Designing a minibinder against ribosomal protein uL24

Our target was uL24, a protein of the large ribosomal subunit, from Chromobacterium violaceum.

Target sequence: MRKIRKGDEVVVITGKDKGKRGTVLRVLETKLVVEGVNVAKKHQKPNPVRGVAGGIVEKTMPIDASNVAIFNPASQKADRVGFKVLEDGRKVRVFKSSGEVIGA

The site spanned the start of the chain, nearby loops, a small helical patch and a stretch of strand. Facing it was a helical binder of 79 residues.

Starting binder: GESEEEREDRIDLLIPYNAAGRAYENAKKLSKEELKEAIDYINDYIEDIEKYMPKLTKTPEFKELKKMKKALEKELKRR

Co-folded model of the target and the binder:
């Protein structure tokens, strides 16, 4: 069961983007793509065959999952993900600070 | 053949394993605060693996993860 999932709000806790907050757009193996985080400017070469004019483009690059923490909207702070087994046997994610279910 | 659940669990071991490896390699360069944060991060995964993913506790990666955590704790205590 993954601690961080697509659609989660996360905050960057280390690195050059520390303090930035964003939505997880994609989950890779050990990496995440987070909206507005680790945005690189790349020189894209012209490719007339594919109709690419070239120039400077922005691309959101993956970051290690360890560089982010779940954002807790109740506390407005970074939090940690825990697990809880409900009475019906389902395992759900919770905010460790409060025990509240993440996502609902 | 690995199930999707088994793959997700393995990745949840790899994430703290890789983070611990980076912290271990750079332990002397980390601040006291950075060491505490790394240890706490690793601990949360270890606790959840032991509680919810006990099959992973027998892997070499999990054993190495615990060894790296102890090394980081020793570095923190030295300060």
């Amino acid at each position: 069961m993954r601690k961080i999932r697509k659609g989660d709000e996360v905050v960057v806790i280390t690195g050059k983007d520390k303090g930035k907050r964003g939505t997880v757009l994609r989950v890779l193996e050990t990496k995440l793509v987070v909206e507005g985080v680790n945005v690189a400017k790349k020189h894209q070469k012209p490719n007339p065959v594919r109709g690419v004019a070239g120039g400077i483009v922005e691309k959101t690059m993956p970051i290690d999952a360890s560089n982010v923490a779940i954002f807790n909207p109740a506390s407005q702070k970074a939090d940690r993900v825990g697990f809880k087994v409900l009475e019906d046997g389902r395992k759900v994610r919770v905010f460790k600070s409060s025990g509240e279910v993440i996502g609902a | 053949g690995e199930s999707e659940e088994e793959r997700e669990d393995r990745i949840d071991l790899l994430i703290p394993y890789n983070a611990a490896g980076r912290a271990y390699e750079n332990a002397k360069k980390l601040s006291k605060e950075e060491l505490k944060e790394a240890i706490d991060y690793i601990n949360d995964y270890i606790e959840d693996i032991e509680k919810y993913m006990p099959k992973l506790t027998k892997t070499p990666e999990f054993k190495e993860l615990k060894k790296m955590k102890k090394a980081l704790e020793k570095e923190l205590k030295r300060r």

At the outset, the binder's first helix ran past the target's Met1, Arg2, Glu29, Thr30 and Asp64 to Ser66. Its second helix met the target's Lys3, Ser66, Arg80, Phe83, Lys91 and Lys96. A script chose mutations in the binder, and each trial was compared with the baseline, the best design up to that point. All the structures and binding effects here are computed estimates, which only experiments could confirm.

Trial 1. The A19F variant showed essentially unchanged predicted binding. On the binder's first helix, Ala19 had only grazed the target's Ser66, and the larger phenylalanine settled against it. Meanwhile, the binder's Asp44 stopped leaning on the target's Arg80, so a gain in one place may have been offset in another. The starting design remained the baseline.

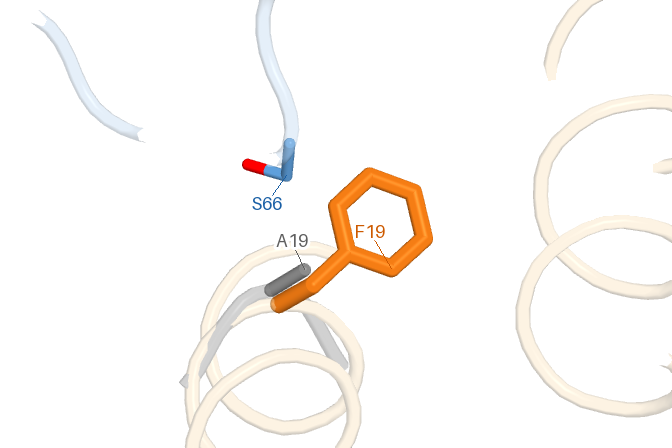
A19F beside the target's Ser66, with the old side chain in gray, the new one in orange and target residues in blue. In every panel, a dashed line is a polar contact in that particular model; a bond that most other predictions lack is treated as absent in the text.

Trial 2. With D48Y, the complex was likely far looser than with the baseline. Asp48, on the binder's second helix, had nestled against the target's Lys3 and Phe83 and formed a salt bridge with that lysine. Tyrosine removed the charge and added a bulky ring, either of which could have hurt. The variant could not be placed reliably on the target, and it was dropped.

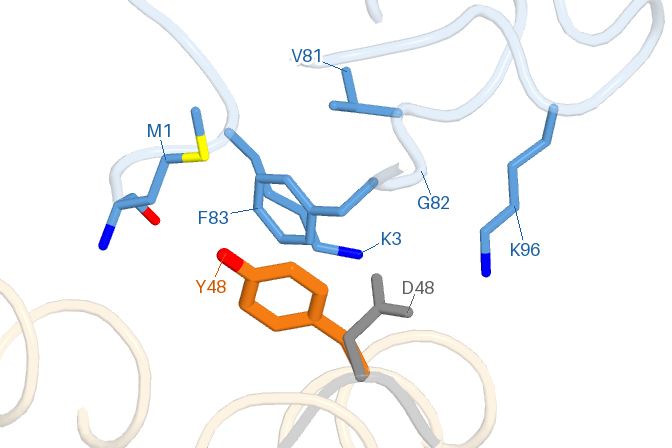
D48Y overlaid on the earlier design's pose, among target residues including Lys3, Phe83 and Lys96.

Trial 3. With D48E, the binder was expected to hold the target less avidly. Glutamate kept the negative charge and still touched the target's Phe83, but it lost Lys3. The binder's Tyr52 also lost its hydrogen bond to the Phe83 backbone. One extra methylene apparently disturbed the local fit, and Asp48 stayed.

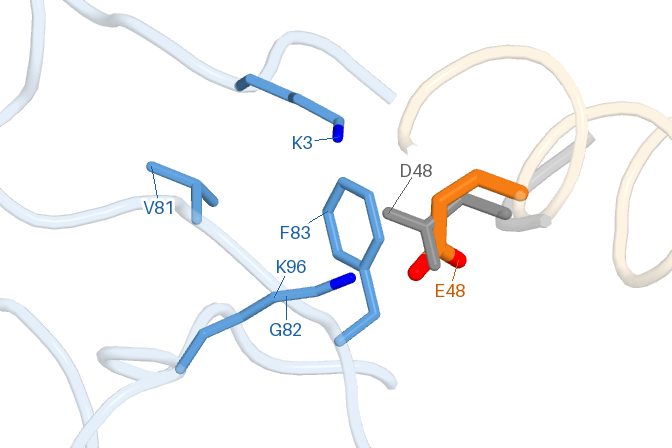
D48E near the target's Lys3, Phe83 and Lys96.

Trial 4. The variant combining L14R and D48Y showed much poorer predicted binding. Leu14, on the binder's first helix, had only brushed the target's Thr30, and once again no dependable binding arrangement emerged. Since D48Y had done the same alone, we learned little about Arg14 except that it offered no rescue. Neither mutation was kept.

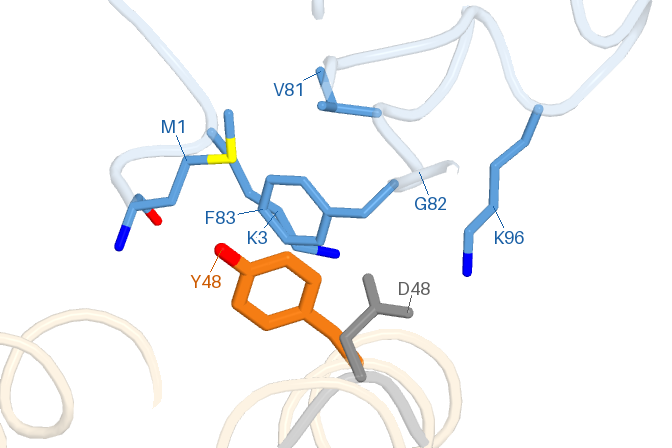
D48Y from the double mutant, overlaid on the earlier design's pose near the target's Lys3, Phe83 and Lys96.

Trial 5. The complex bearing I11E was likely tighter than the baseline complex. Ile11, on the binder's first helix, had lain against the target's Arg2 and Glu29, a greasy side chain between charged ones. Glutamate formed a salt bridge with Arg2, though it also sat close to the like-charged Glu29.

The neighbors rearranged too. The binder's Arg10 replaced Arg7 as the partner of Glu29, its Glu8 paired with the target's Arg5, and its Asp12 traded a salt bridge with Arg2 for a hydrogen bond to the target's Lys3 backbone. This network seemingly outweighed the repulsion, and I11E entered the baseline.

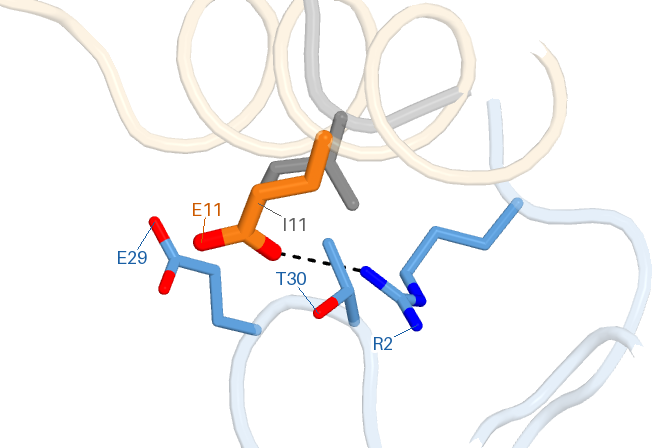
I11E beside the target's Arg2, Glu29 and Thr30.

Trial 6. With Y45E, the binder was predicted to bind less avidly. Tyr45, on the second helix, had rested on the target's Lys3, and glutamate kept that contact while adding a salt bridge. However, the binder's Glu8 and Arg10 lost their salt bridges to the target's Arg5 and Glu29, and its Tyr41 left the target's Ser66. Those losses may have cost more than the new pair was worth. The baseline stood.

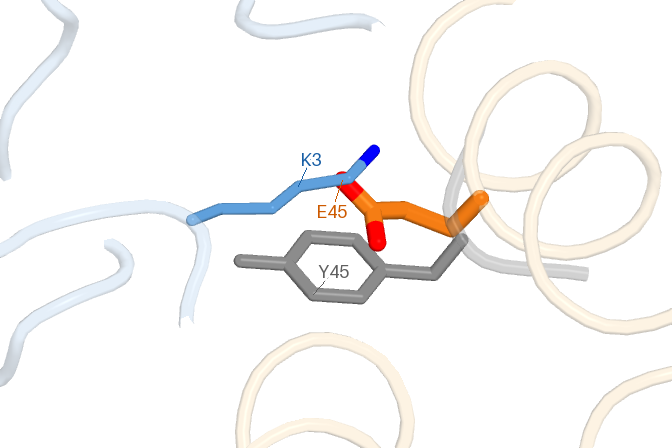
Y45E next to the target's Lys3.

Trial 7. The A19F variant, now built on the design carrying Glu11, showed better predicted binding. As before, the ring lay against the target's Ser66, which alanine had hardly reached. This time the binder's Glu8 also touched the target's Met1, and the backbone of its Asp40 hydrogen-bonded to the target's Arg80. The value of the ring thus seemed to depend on how the rest of the binder sat. Phe19 was carried forward.

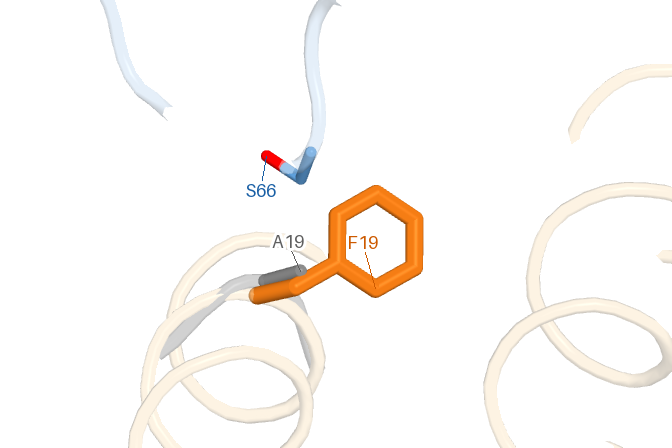
A19F beside the target's Ser66.

Trial 8. With E8R and E11D together, the complex was likely much looser. The binder's Glu8 had touched the target's Met1 and paired with Arg5, whereas arginine found no lasting partner. At position 11, the shorter aspartate lost the target's Arg2 but stayed against Glu29. Reversing one charge and shortening another side chain both plausibly weakened the grip on this basic segment, though their effects could not be separated. Both were discarded.

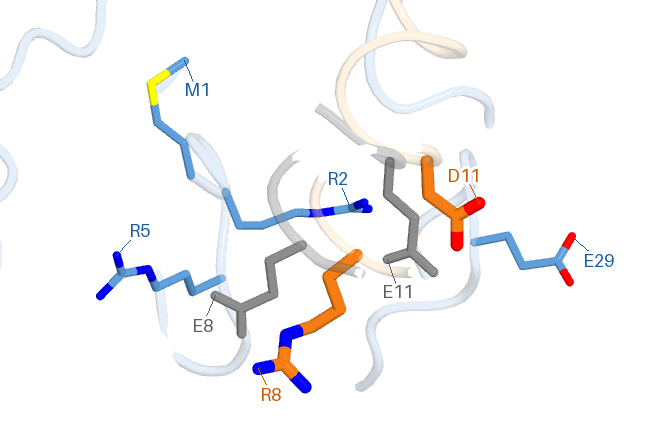
E8R and E11D with the target's Met1, Arg2, Arg5 and Glu29.

Trial 9. With D12Q and Y45E, the binder was expected to bind more avidly. On the first helix, Gln12 kept the hydrogen bond that aspartate had made to the target's Lys3 backbone, and shifted from lying against Arg2 to lying against Lys3. From the second helix, Glu45 again added a salt bridge to that lysine. The binder's Ip15 contact patch widened to the target's Ser66, and its Asp40 paired with the target's Arg80.

Engaging Lys3 from both helices may explain the gain. But Y45E alone had been unfavorable on an earlier baseline, and D12Q was never tried alone, so the credit belonged to the pair. Both joined the baseline.

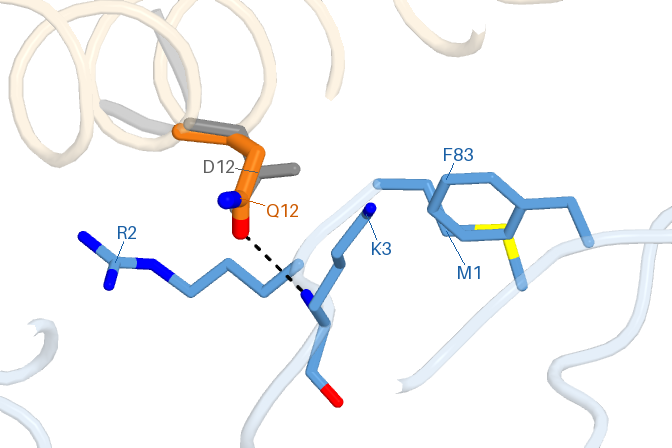
D12Q among the target's Met1, Arg2, Lys3 and Phe83.

Trial 10. The variant carrying E5D and E45A showed far poorer predicted binding. The binder's position 5 only skimmed the target's Met1 with either side chain. Alanine at 45 gave up the salt bridge and nearly all contact with the target's Lys3, and the binder's Asp40 lost its pairing with the target's Arg80. The binder's Asp44 picked up Lys3, apparently without making up the difference. The contacts pointed toward E45A, but neither mutation was isolated, and neither was kept.

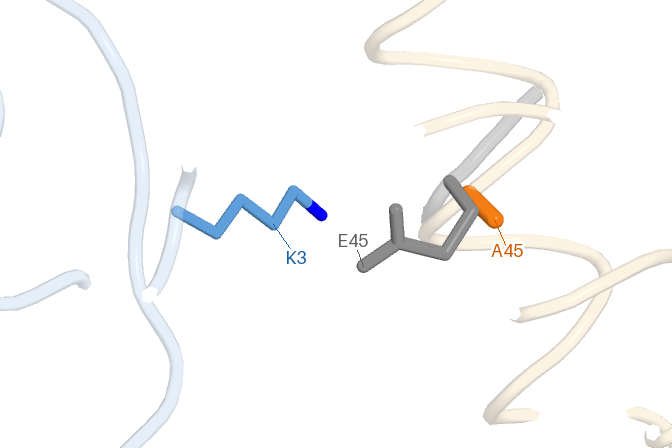
E45A next to the target's Lys3.

Trial 11. The complex bearing D48E and Y52D was likely far looser. Tyr52, on the binder's second helix, had spread across the target's Phe83, Lys84, Val85 and Lys91, with hydrogen bonds to the Phe83 backbone and to Lys91. Aspartate scarcely reached this surface. Glu48 retained salt bridges to the target's Lys3 and Lys96, but lacked the close fit of Asp48 against Lys3 and Phe83. Losing the ring probably mattered, although D48E had already been unfavorable alone. The baseline was retained.

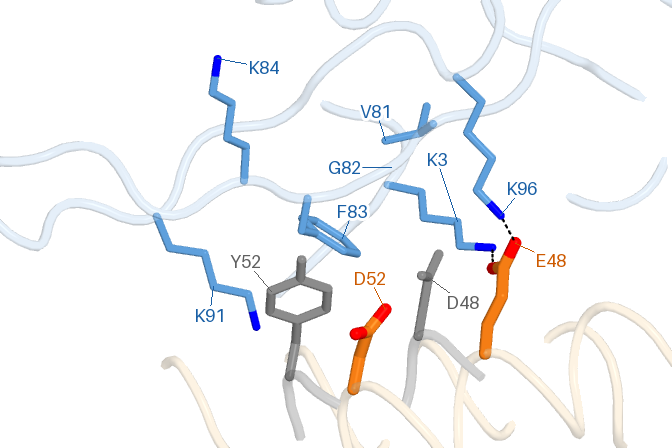
D48E and Y52D facing target residues including Lys3, Phe83, Lys84, Lys91 and Lys96.

Trial 12. With D48G, the binder was predicted to bind less avidly. Glycine made no stable contact where aspartate had engaged the target's Lys3, Phe83 and Lys96, and it also tends to destabilize helices. The binder's Asp44 and Glu47 took over the salt bridges to Lys3 and Lys96 respectively, perhaps softening the loss. Still, no replacement had matched aspartate's combination of charge and fit, and Asp48 remained.

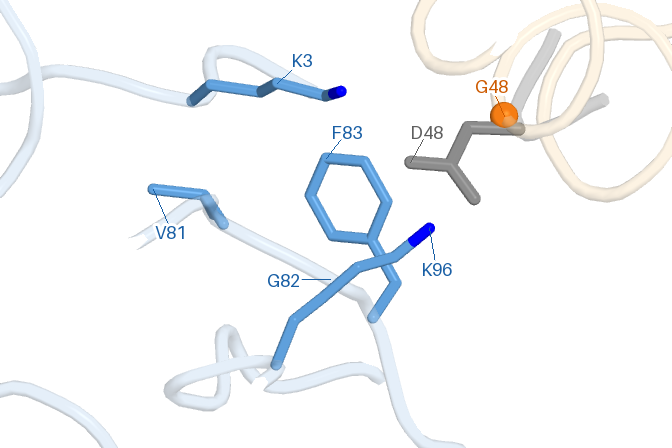
D48G near the target's Lys3, Phe83 and Lys96.

Trial 13. The E8D variant showed about the same predicted binding. In this baseline, the binder's Glu8 lay against the target's Arg2, and aspartate did likewise with the same charge. A few contacts shifted elsewhere with no clear net effect, so either acid seemed acceptable. Glu8 stayed.

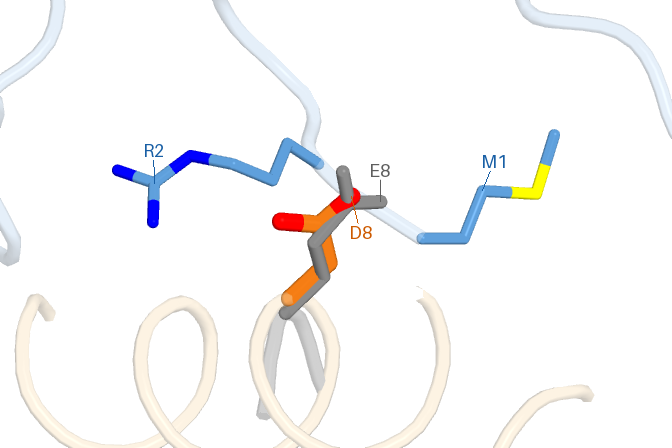
E8D beside the target's Met1 and Arg2.

Trial 14. With R22H, the complex was likely about as tight as the baseline complex. Arg22, on the binder's first helix, had formed a salt bridge with the target's Asp64 and a hydrogen bond with Ser66. Histidine held neither, so the contacts did not explain the outcome. Perhaps those bonds contributed little, as often happens when polar groups compete with water. Arg22 was kept.

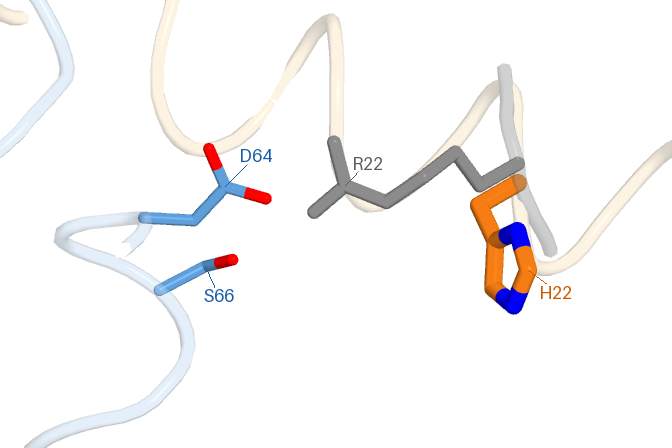
R22H near the target's Asp64 and Ser66.

Trial 15. With D44Y, the binder was expected to bind much as before. Asp44, on the second helix, had formed a salt bridge with the target's Arg80. Tyrosine instead lay along Arg80, Val81 and Lys96 and hydrogen-bonded to the Val81 backbone, while the binder's Asp48 lost its pairing with Lys96. Broader contact appeared to balance the lost charge interactions, and the baseline did not change.

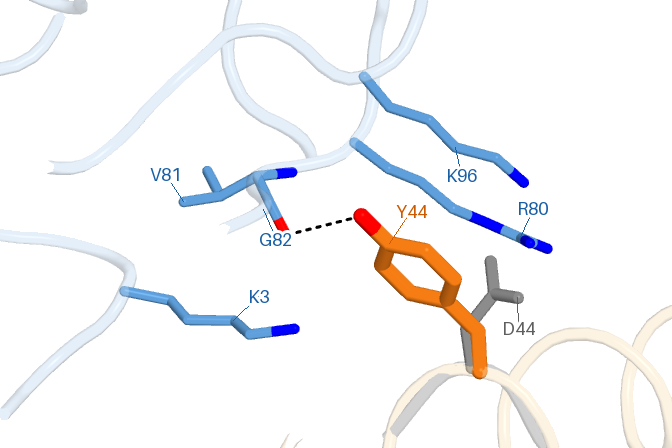
D44Y among target residues including Arg80, Val81 and Lys96.

Trial 16. The F19Q variant showed poorer predicted binding. Glutamine still touched the target's Ser66, but the binder's Met53, in a loop, lost contact with the target's Phe83. That contact had also vanished harmlessly with E8D, so it was not a sufficient explanation. A rigid ring may simply have covered Ser66 better than a flexible polar chain. Phe19 stayed.

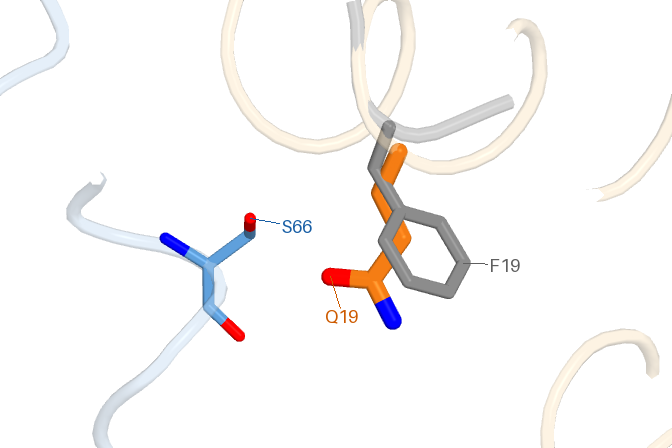
F19Q beside the target's Ser66.

The best design was therefore the one from trial 9, carrying I11E, D12Q, A19F and Y45E. It was predicted to bind far better than the starting design, with a confidently modelled interface.

Final binder: GESEEEREDREQLLIPYNFAGRAYENAKKLSKEELKEAIDYINDEIEDIEKYMPKLTKTPEFKELKKMKKALEKELKRR

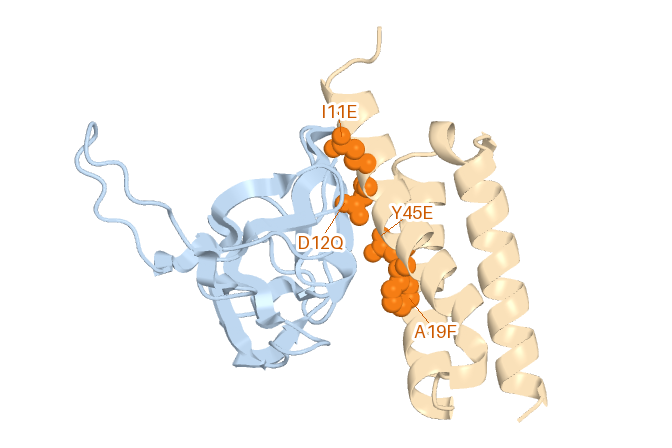
The final complex, with the target in pale blue, the binder in pale orange and the side chains that differ from the start as orange spheres.

So what did this target want? The predictions favored acidic side chains of the right length facing its basic residues: binder Glu11 for the target's Arg2, and binder Asp48 for the target's Lys3 and Lys96, snug against Phe83. They favored Gln12 and Glu45 as a pair around the target's Lys3. They also favored binder rings in two places: Tyr52 across the strand bearing Phe83 and, once Glu11 was present, Phe19 beside Ile15 over Ser66. There was more freedom at binder positions 8, 22 and 44, which accepted aspartate, histidine and tyrosine respectively.

The predictions argued against lengthening, enlarging or removing the side chain of Asp48, and against glutamine at 19. They also disfavored the combinations that put arginine at 8 with aspartate at 11, cut Glu45 back to alanine, or removed the Tyr52 ring. Throughout, they favored charge and shape that fitted the whole interface, since an added salt bridge alone did not guarantee a gain.